Substitutions in a minibinder against phage tail protein E

The target is phage tail protein E: MTTAEQTQNAETIADPNVKTINFDYGFKRGETTIKEVTIRKPKTGALRGLTLADLLQLDVNAIAVLTPRITSPSMSQQDVYDLDPSDLTKIGKEIISFFVKTTDEDFQ

The starting minibinder is: SEKAREELIELRALQGAALYRVVREAGDTSERAIRIFDKFMISLIAAMEGVDEEAVRRVLEGNPRLRREVRREFLRYLRRFEERNAGKYSN

Computed backbone of the complex, before any changes:
């Protein structure tokens, strides 16, 4: 299939460094409720002041510090704190998934 | 509920796989990394077996050889989990 759906720019599922999150409840921006953001794999600079152990354990403060650095539209820390717990978990899962490589030779 | 249990199992597998990869790449064999890994493992086993995490933890704490064997089986499970959830076979 040779459509825009096969380009990496058109499908975030095919790009392991960029994911789309569809919130159930979302967050407010003015009078608008935003239910969709893209999130990208953090580079080393985005991780400053954070530990991977905290992120992997779904520490809310670590997620709230990281999320503004890697979301579009950019979420604030307060937006993260105000999320429904189910939506927070969606962010956490995507962050964790960036640290899981697609090759399986690393397991024994 | 069954859906909530399945979601917890998936989350713990993802956390375990990610931690294992990070630890392997950094060469980190610290007791802290092992404790965190075992926490994910115990939670996943408890969810799969429908028992309390404390029950699983107590059994493993009393038997270091069993804990090593269970950890090995957990790693095998994580490999299969990553293969099923790679997304690459279906795009």
């Amino acid at each position: 299939m040779t459509t825009a759906e096969q380009t990496q720019n058109a499908e975030t599922i095919a790009d392991p460094n960029v994911k789309t999150i569809n919130f159930d409840y979302g967050f407010k921006r003015g009078e608008t409720t935003i239910k969709e953001v893209t999130i990208r794999k953090p580079k080393t600079g985005a991780l400053r002041g954070l530990t991977l152990a905290d992120l992997l354990q779904l520490d809310v403060n670590a997620i709230a510090v990281l999320t503004p650095r890697i979301t579009s539209p950019s979420m604030s820390q307060q937006d993260v704190y105000d999320l429904d717990p189910s939506d927070l978990t969606k962010i956490g899962k995507e962050i964790i998934s960036f640290f899981v490589k697609t090759t399986d030779e690393d397991f024994q | 509920s069954e859906k909530a249990r399945e979601e917890l199992i998936e989350l713990r597998a993802l956390q375990g796989a990610a931690l294992y990869r990070v630890v392997r790449e950094a060469g980190d064999t610290s007791e802290r990394a092992i404790r965190i890994f075992d926490k994910f493992m115990i939670s996943l086993i408890a969810a799969m077996e429908g028992v309390d995490e404390e029950a699983v933890r107590r059994v493993l704490e009393g038997n270091p050889r069993l804990r090593r064997e269970v950890r090995r089986e957990f790693l095998r499970y994580l490999r299969r989990f990553e293969e099923r959830n790679a997304g690459k076979y279906s795009n």

All structures and outcomes here are computed predictions, not measurements, and real binding may differ.

Trial 1. Q: In helix 1 of the starting binder, our first reference, L19 rests on target L56 and Y20 on target F107. What is the expected affinity change for the L19F, Y20H variant? A: An increase. F19 keeps target L56 and adds A53, while H20 has no lasting contact. Binder V22 also gains target L56. Broader hydrophobic coverage may explain the gain, though neither substitution is tested alone. This variant becomes the reference.

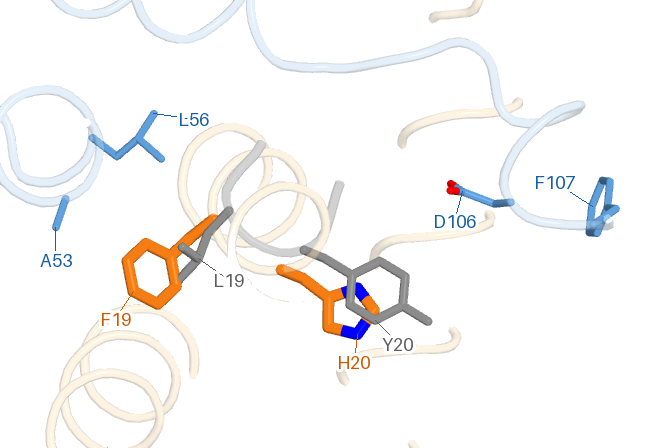
L19F and Y20H near target A53, L56, D106 and F107, with old side chains gray, new ones orange and target residues blue. In every panel, a dashed line is a polar contact in that particular model; the text goes by what most predictions agree on, which may be fewer bonds.

Trial 2. Q: Binder I36, in helix 2, touches target Q57, and binder E82, in helix 4, touches target V100. With I36N and E82K, is binding tightened or loosened? A: Greatly loosened, by the look of the prediction. The variant cannot be placed reliably, so its contacts are unknown. Lost nonpolar packing at 36 or charge reversal at 82 could be responsible. Neither is kept.

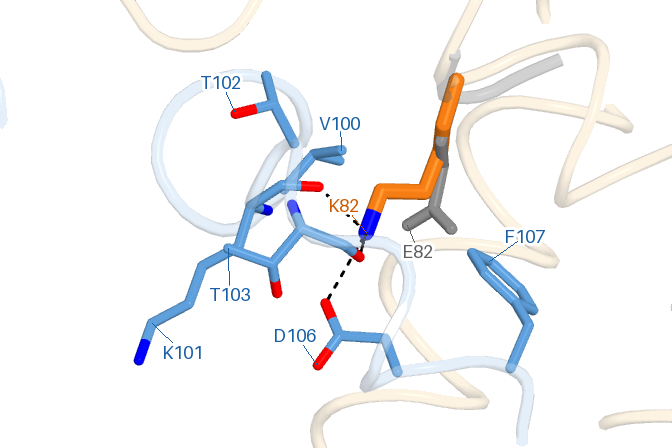
E82K near target V100, K101, T102, T103, D106 and F107.

Trial 3. Q: Binder L44, in helix 2, and G62, in helix 3, have no regular target partners. How would binding shift if the binder took on L44F and G62A? A: It is predicted to stay about level. Neither new residue engages the target, which probably explains why. The reference stays.

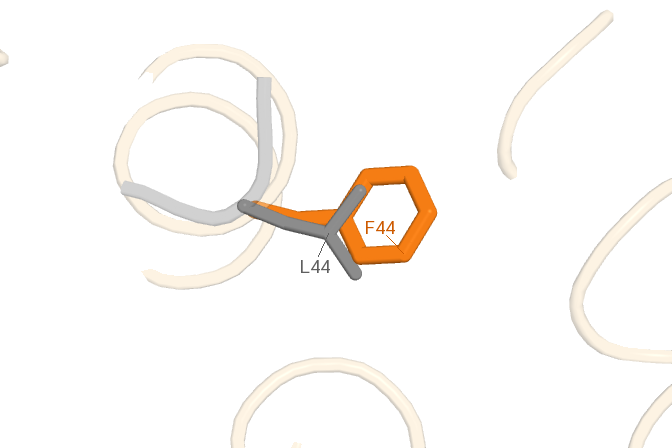
L44F, with no target residue close enough to draw.

Trial 4. Q: In helix 1, binder A18 meets target L56 and F99, and binder V22 meets target L52 and L56. If you tried A18I and V22M, what outcome would you anticipate? A: A decline in predicted binding. I18 adds target I96 and V100, and M22 adds target A53. However, binder L11, L14 and F19 lose target L58, K93 and A53, respectively. The bulkier side chains may prop the helix away from its other partners, and both are dropped.

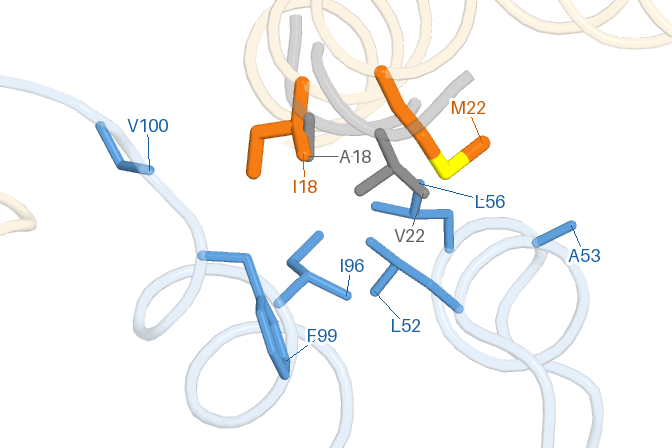
A18I and V22M among target L52, A53, L56, I96, F99 and V100.

Trial 5. Q: Binder R21, in helix 1, hydrogen-bonds to the backbone of target F99 and lies against both that residue and the similarly charged K101. Rank R21F against the reference: which binds more strongly? A: The reference, according to the prediction. F21 retains only target K101, and binder A18 loses target L56. Phenylalanine's side chain cannot donate a hydrogen bond, a loss that probably outweighs any relief from charge repulsion. R21 stays.

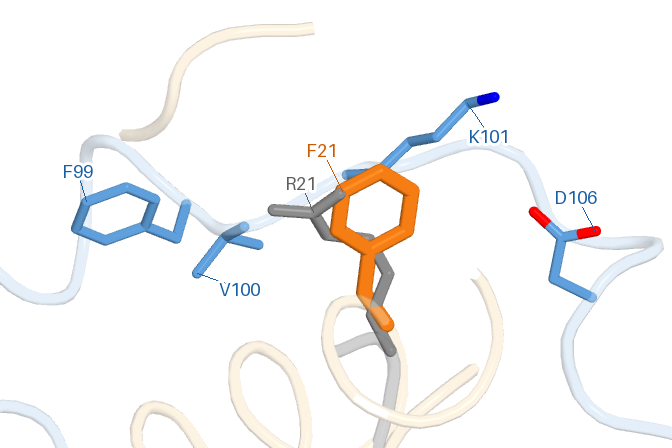
R21F beside target F99, V100, K101 and D106.

Trial 6. Q: In helix 4, binder R79 has no consistent target contact, while Y89 touches target V100. Do R79F and Y89H disrupt association with the target? A: No, modelled association is promoted. Neither new side chain finds a steady partner, but the binder shifts position and its V22 gains target F99. Contacts at the substituted sites do not explain the improvement. Both substitutions enter the reference.

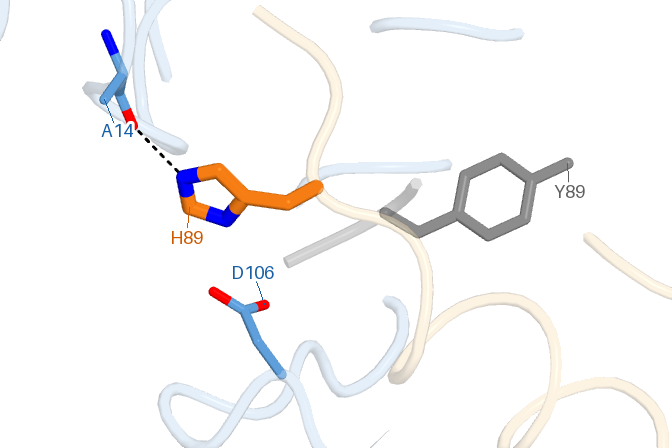
Y89H with target A14 and D106, the old binder overlaid on the new pose.

Trial 7. Q: Binder L14, in helix 1, sits against target K93 and I96, and binder E82 against target V100 and K101. What is the expected affinity change for the L14H, E82W variant? A: A large decrease. No trustworthy bound arrangement emerges. Polar histidine may suit leucine's site poorly, or tryptophan may be too bulky at 82. The reference is unchanged.

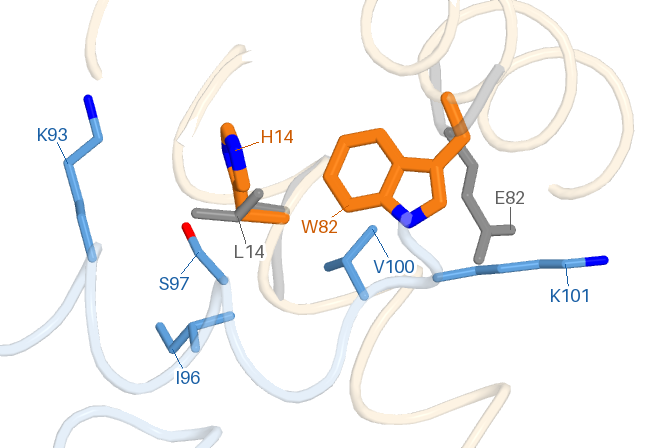
L14H and E82W overlaid on the earlier pose, with target K93, I96, S97, V100 and K101.

Trial 8. Q: Binder F19 covers target A53 and L56, while binder H89 lacks a stable contact. With F19Y and H89Y, is binding tightened or loosened? A: Loosened, going by the prediction. Y19 keeps the same partners, and Y89 reaches target S97. A hydroxyl may be unwelcome on the nonpolar patch under position 19, but the contacts do not settle the cause. The pair is set aside.

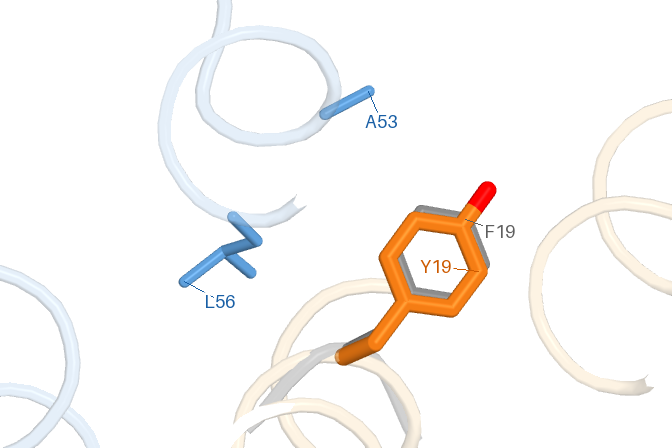
F19Y against target A53 and L56.

Trial 9. Q: Binder E82 still lies against target V100 and K101. How would binding shift if the binder took on E82L? A: It is predicted to strengthen. L82 touches target V100 and F107, and binder H20, L75 and L78 also gather around that phenylalanine, although binder A18 and V22 lose target F99. Replacing a carboxylate with leucine probably lets a hydrophobic cluster form. E82L joins the reference.

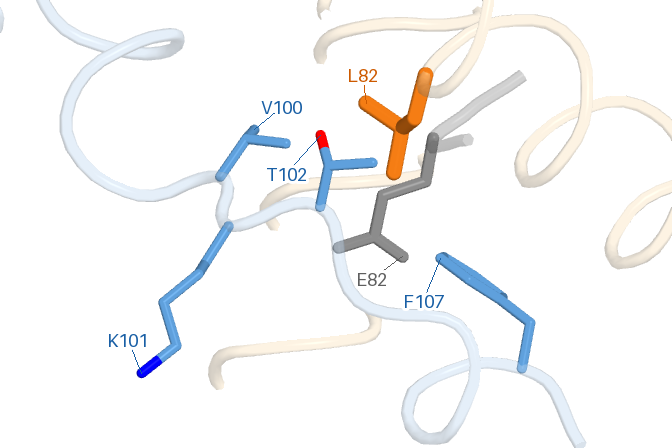
E82L near target V100, K101, T102 and F107.

Trial 10. Q: Binder H20 now touches target F107, while S90, in the binder's terminal loop, has no settled partner. If you tried H20Y and S90G, what outcome would you anticipate? A: A steep decline in predicted binding. Neither Y20 nor G90 holds a target contact. Losing target F107 at position 20 may matter, as may glycine's flexibility, but the contacts hardly explain so large a drop. Neither is retained.

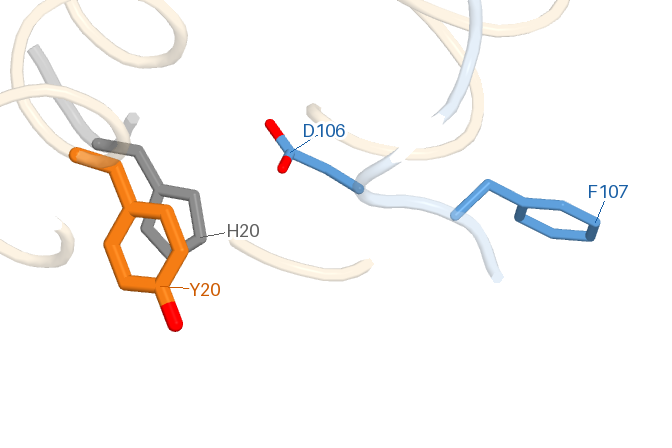
H20Y near target D106 and F107.

Trial 11. Q: Binder F79 now rests on target D104 and F107, sharing the latter with binder H20. Rank H20Y plus F79R against the reference: which binds more strongly? A: The reference is predicted to, and it stays. Y20 and R79 both touch target F107, but position 79 loses target D104. Charged arginine may be a poorer fit than phenylalanine in this hydrophobic cluster, though its effect is not isolated.

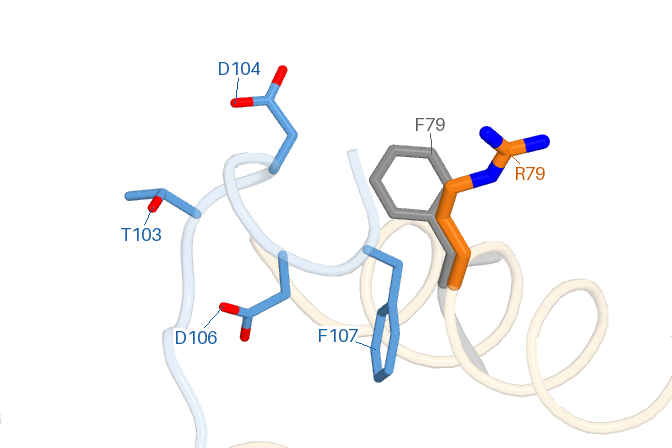
F79R beside target T103, D104, D106 and F107.

Trial 12. Q: Binder H20 leans on target F107, and binder H89 remains without a regular partner. Do H20Y and H89Y disrupt association with the target? A: No, computed association is essentially unaffected. Y20 keeps target F107, and Y89 only grazes target K93, S97, V100 and T102. Binder R21 gains a hydrogen bond to the target's F99 backbone and binder S90 meets target T102, without evident benefit. Tyrosine at 20 thus seems tolerable in some settings. The reference stands.

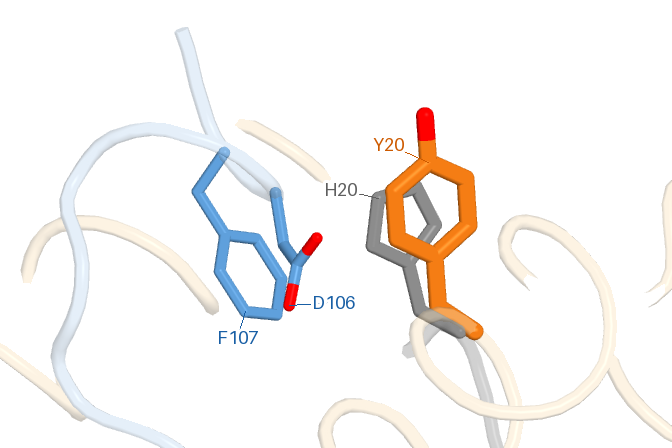
H20Y alongside target D106 and F107.

Trial 13. Q: Binder R21 forms a salt bridge with target D106 but also presses against the target's positive K101; binder H89 has no firm contact. What is the expected affinity change for the R21N, H89Y variant? A: An increase. N21 hydrogen-bonds to the target's F99 backbone and still touches K101, while Y89 brushes target S97, V100 and T102. Binder A18 regains target F99 and binder E25 forms a salt bridge with target K101, though binder L78 loses target F107. Asparagine plausibly offers a hydrogen bond without arginine's repulsion, but the credit belongs to the pair. Both are carried forward.

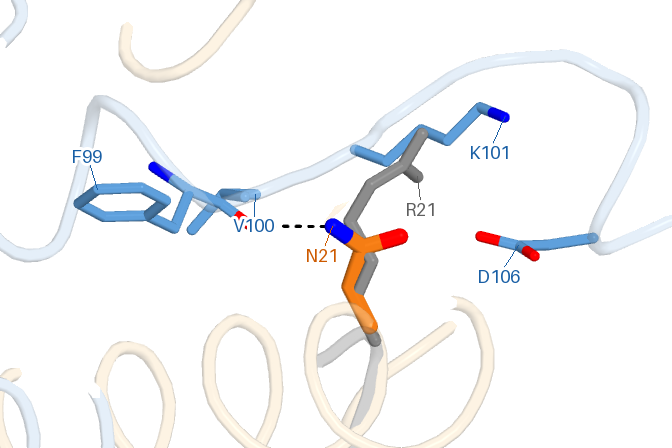
R21N near target F99, V100, K101 and D106.

Trial 14. Q: In helix 1, binder L11 contacts target L58 and K93, and binder E25 pairs with target K101. With L11Y and E25W, is binding tightened or loosened? A: Sharply loosened, as modelled. There is no dependable complex to inspect. Tryptophan cannot keep the salt bridge, and tyrosine may crowd leucine's site, so either could contribute. Both are discarded.

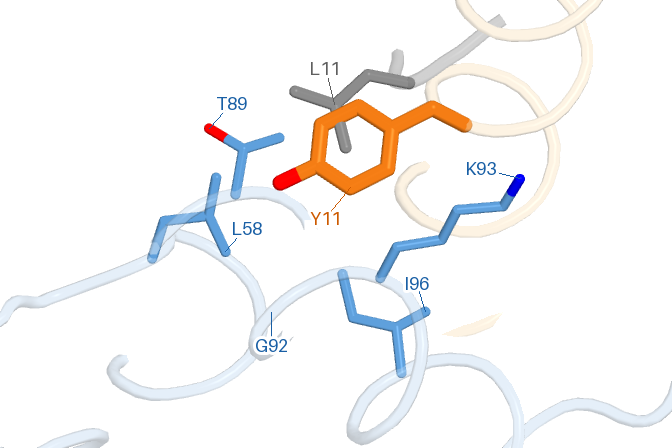
L11Y among target L58, T89, G92, K93 and I96.

Trial 15. Q: Binder F79 lies against target D106 and F107. How would binding shift if the binder took on F79M? A: Little shift is expected. M79 keeps only target F107, while binder H20 gains a hydrogen bond to the target's D106 backbone and binder L78 regains target F107. Another sizeable nonpolar side chain apparently serves about as well as the ring. The reference keeps F79.

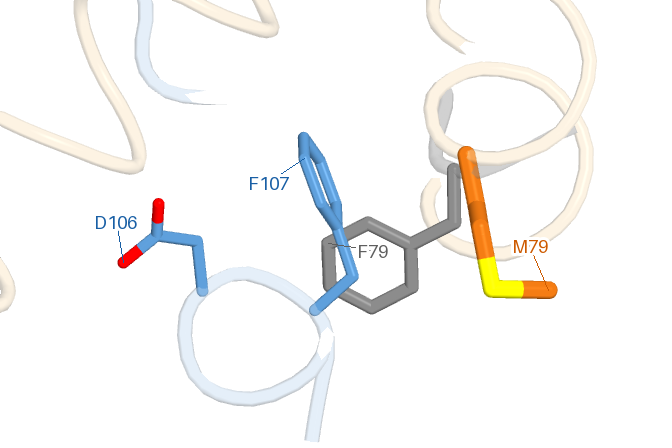
F79M next to target D106 and F107.

Trial 16. Q: Binder E25 has its salt bridge with target K101, while binder E83, in helix 4, makes no persistent contact. If you tried E25D and E83V, what outcome would you anticipate? A: Essentially no change in predicted binding. D25 preserves the salt bridge and V83 finds no partner, although binder N21 loses its hydrogen bond to target F99. Charge may matter more than length at 25. The reference holds.

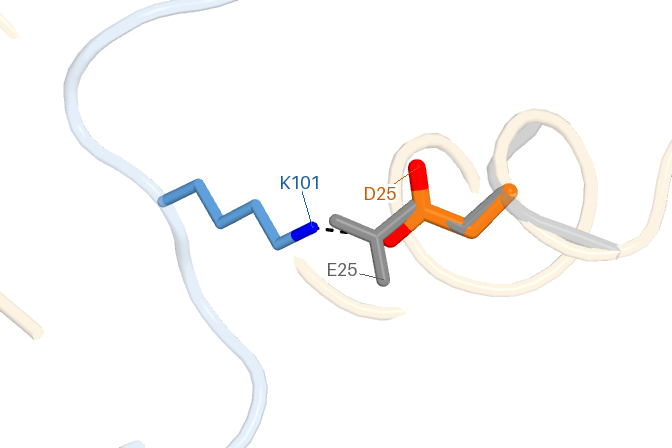
E25D beside target K101.

Trial 17. Q: Binder F19 sits on target A53 and L56, and binder I36 on target Q57. Rank F19Q plus I36L against the reference: which binds more strongly? A: The reference, by a wide predicted margin. The variant's placement is too uncertain to assign contacts. Putting polar glutamine over a nonpolar patch is the more drastic chemical change, but altered branching at 36 could also hurt. Neither is adopted.

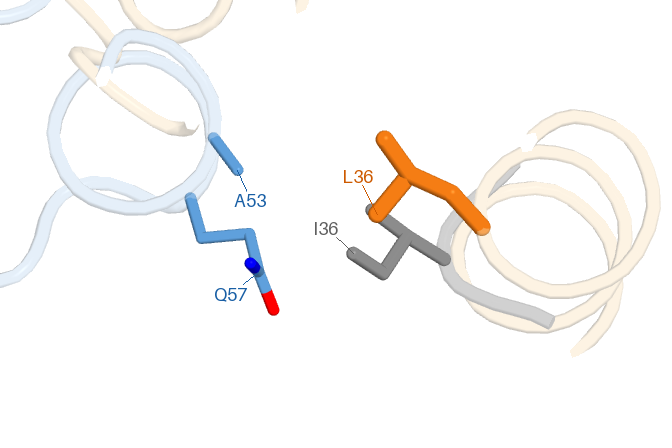
I36L overlaid on the earlier pose, with target A53 and Q57.

The best design overall comes from trial 13 and carries L19F, Y20H, R21N, R79F and E82L, with position 89 back at its original tyrosine. It has a confidently modelled interface and is predicted to bind far better than the start.

Its sequence is: SEKAREELIELRALQGAAFHNVVREAGDTSERAIRIFDKFMISLIAAMEGVDEEAVRRVLEGNPRLRREVRREFLRYLFRFLERNAGKYSN

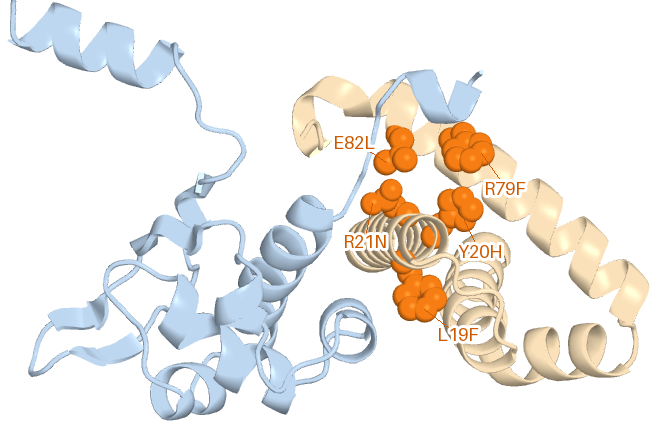
The whole final complex, with the target pale blue, the binder pale orange and side chains that differ from the start as orange spheres.

So what does this target want from a binder? The predictions favor a hydrophobic face on helix 1, where binder L11, L14, A18, F19 and V22 cover target L52, A53, L56, L58, I96 and F99. Phenylalanine at 19 and compact residues at 18 and 22 feature in the best variants. Polar contacts flank this face: binder E10 and an acid at 25 pair with target K93 and K101, while the amides of binder Q15 and N21 hydrogen-bond to the target backbone at L56 and F99.

In helix 2, binder I36 and F40 rest on target Q57. In helix 4, the predictions favor leucine at 82, against target V100, and phenylalanine or methionine at 79, against target F107. E82L is the only gain traced to a single substitution.

The predictions disfavor phenylalanine at binder position 21. With less certainty, because the substitutions come in pairs, they also argue against extra bulk at 11, 18 and 22, more polar residues at 14, 19 and 36, tryptophan at 25 or 82, positive charge at 79 or 82, and glycine at 90.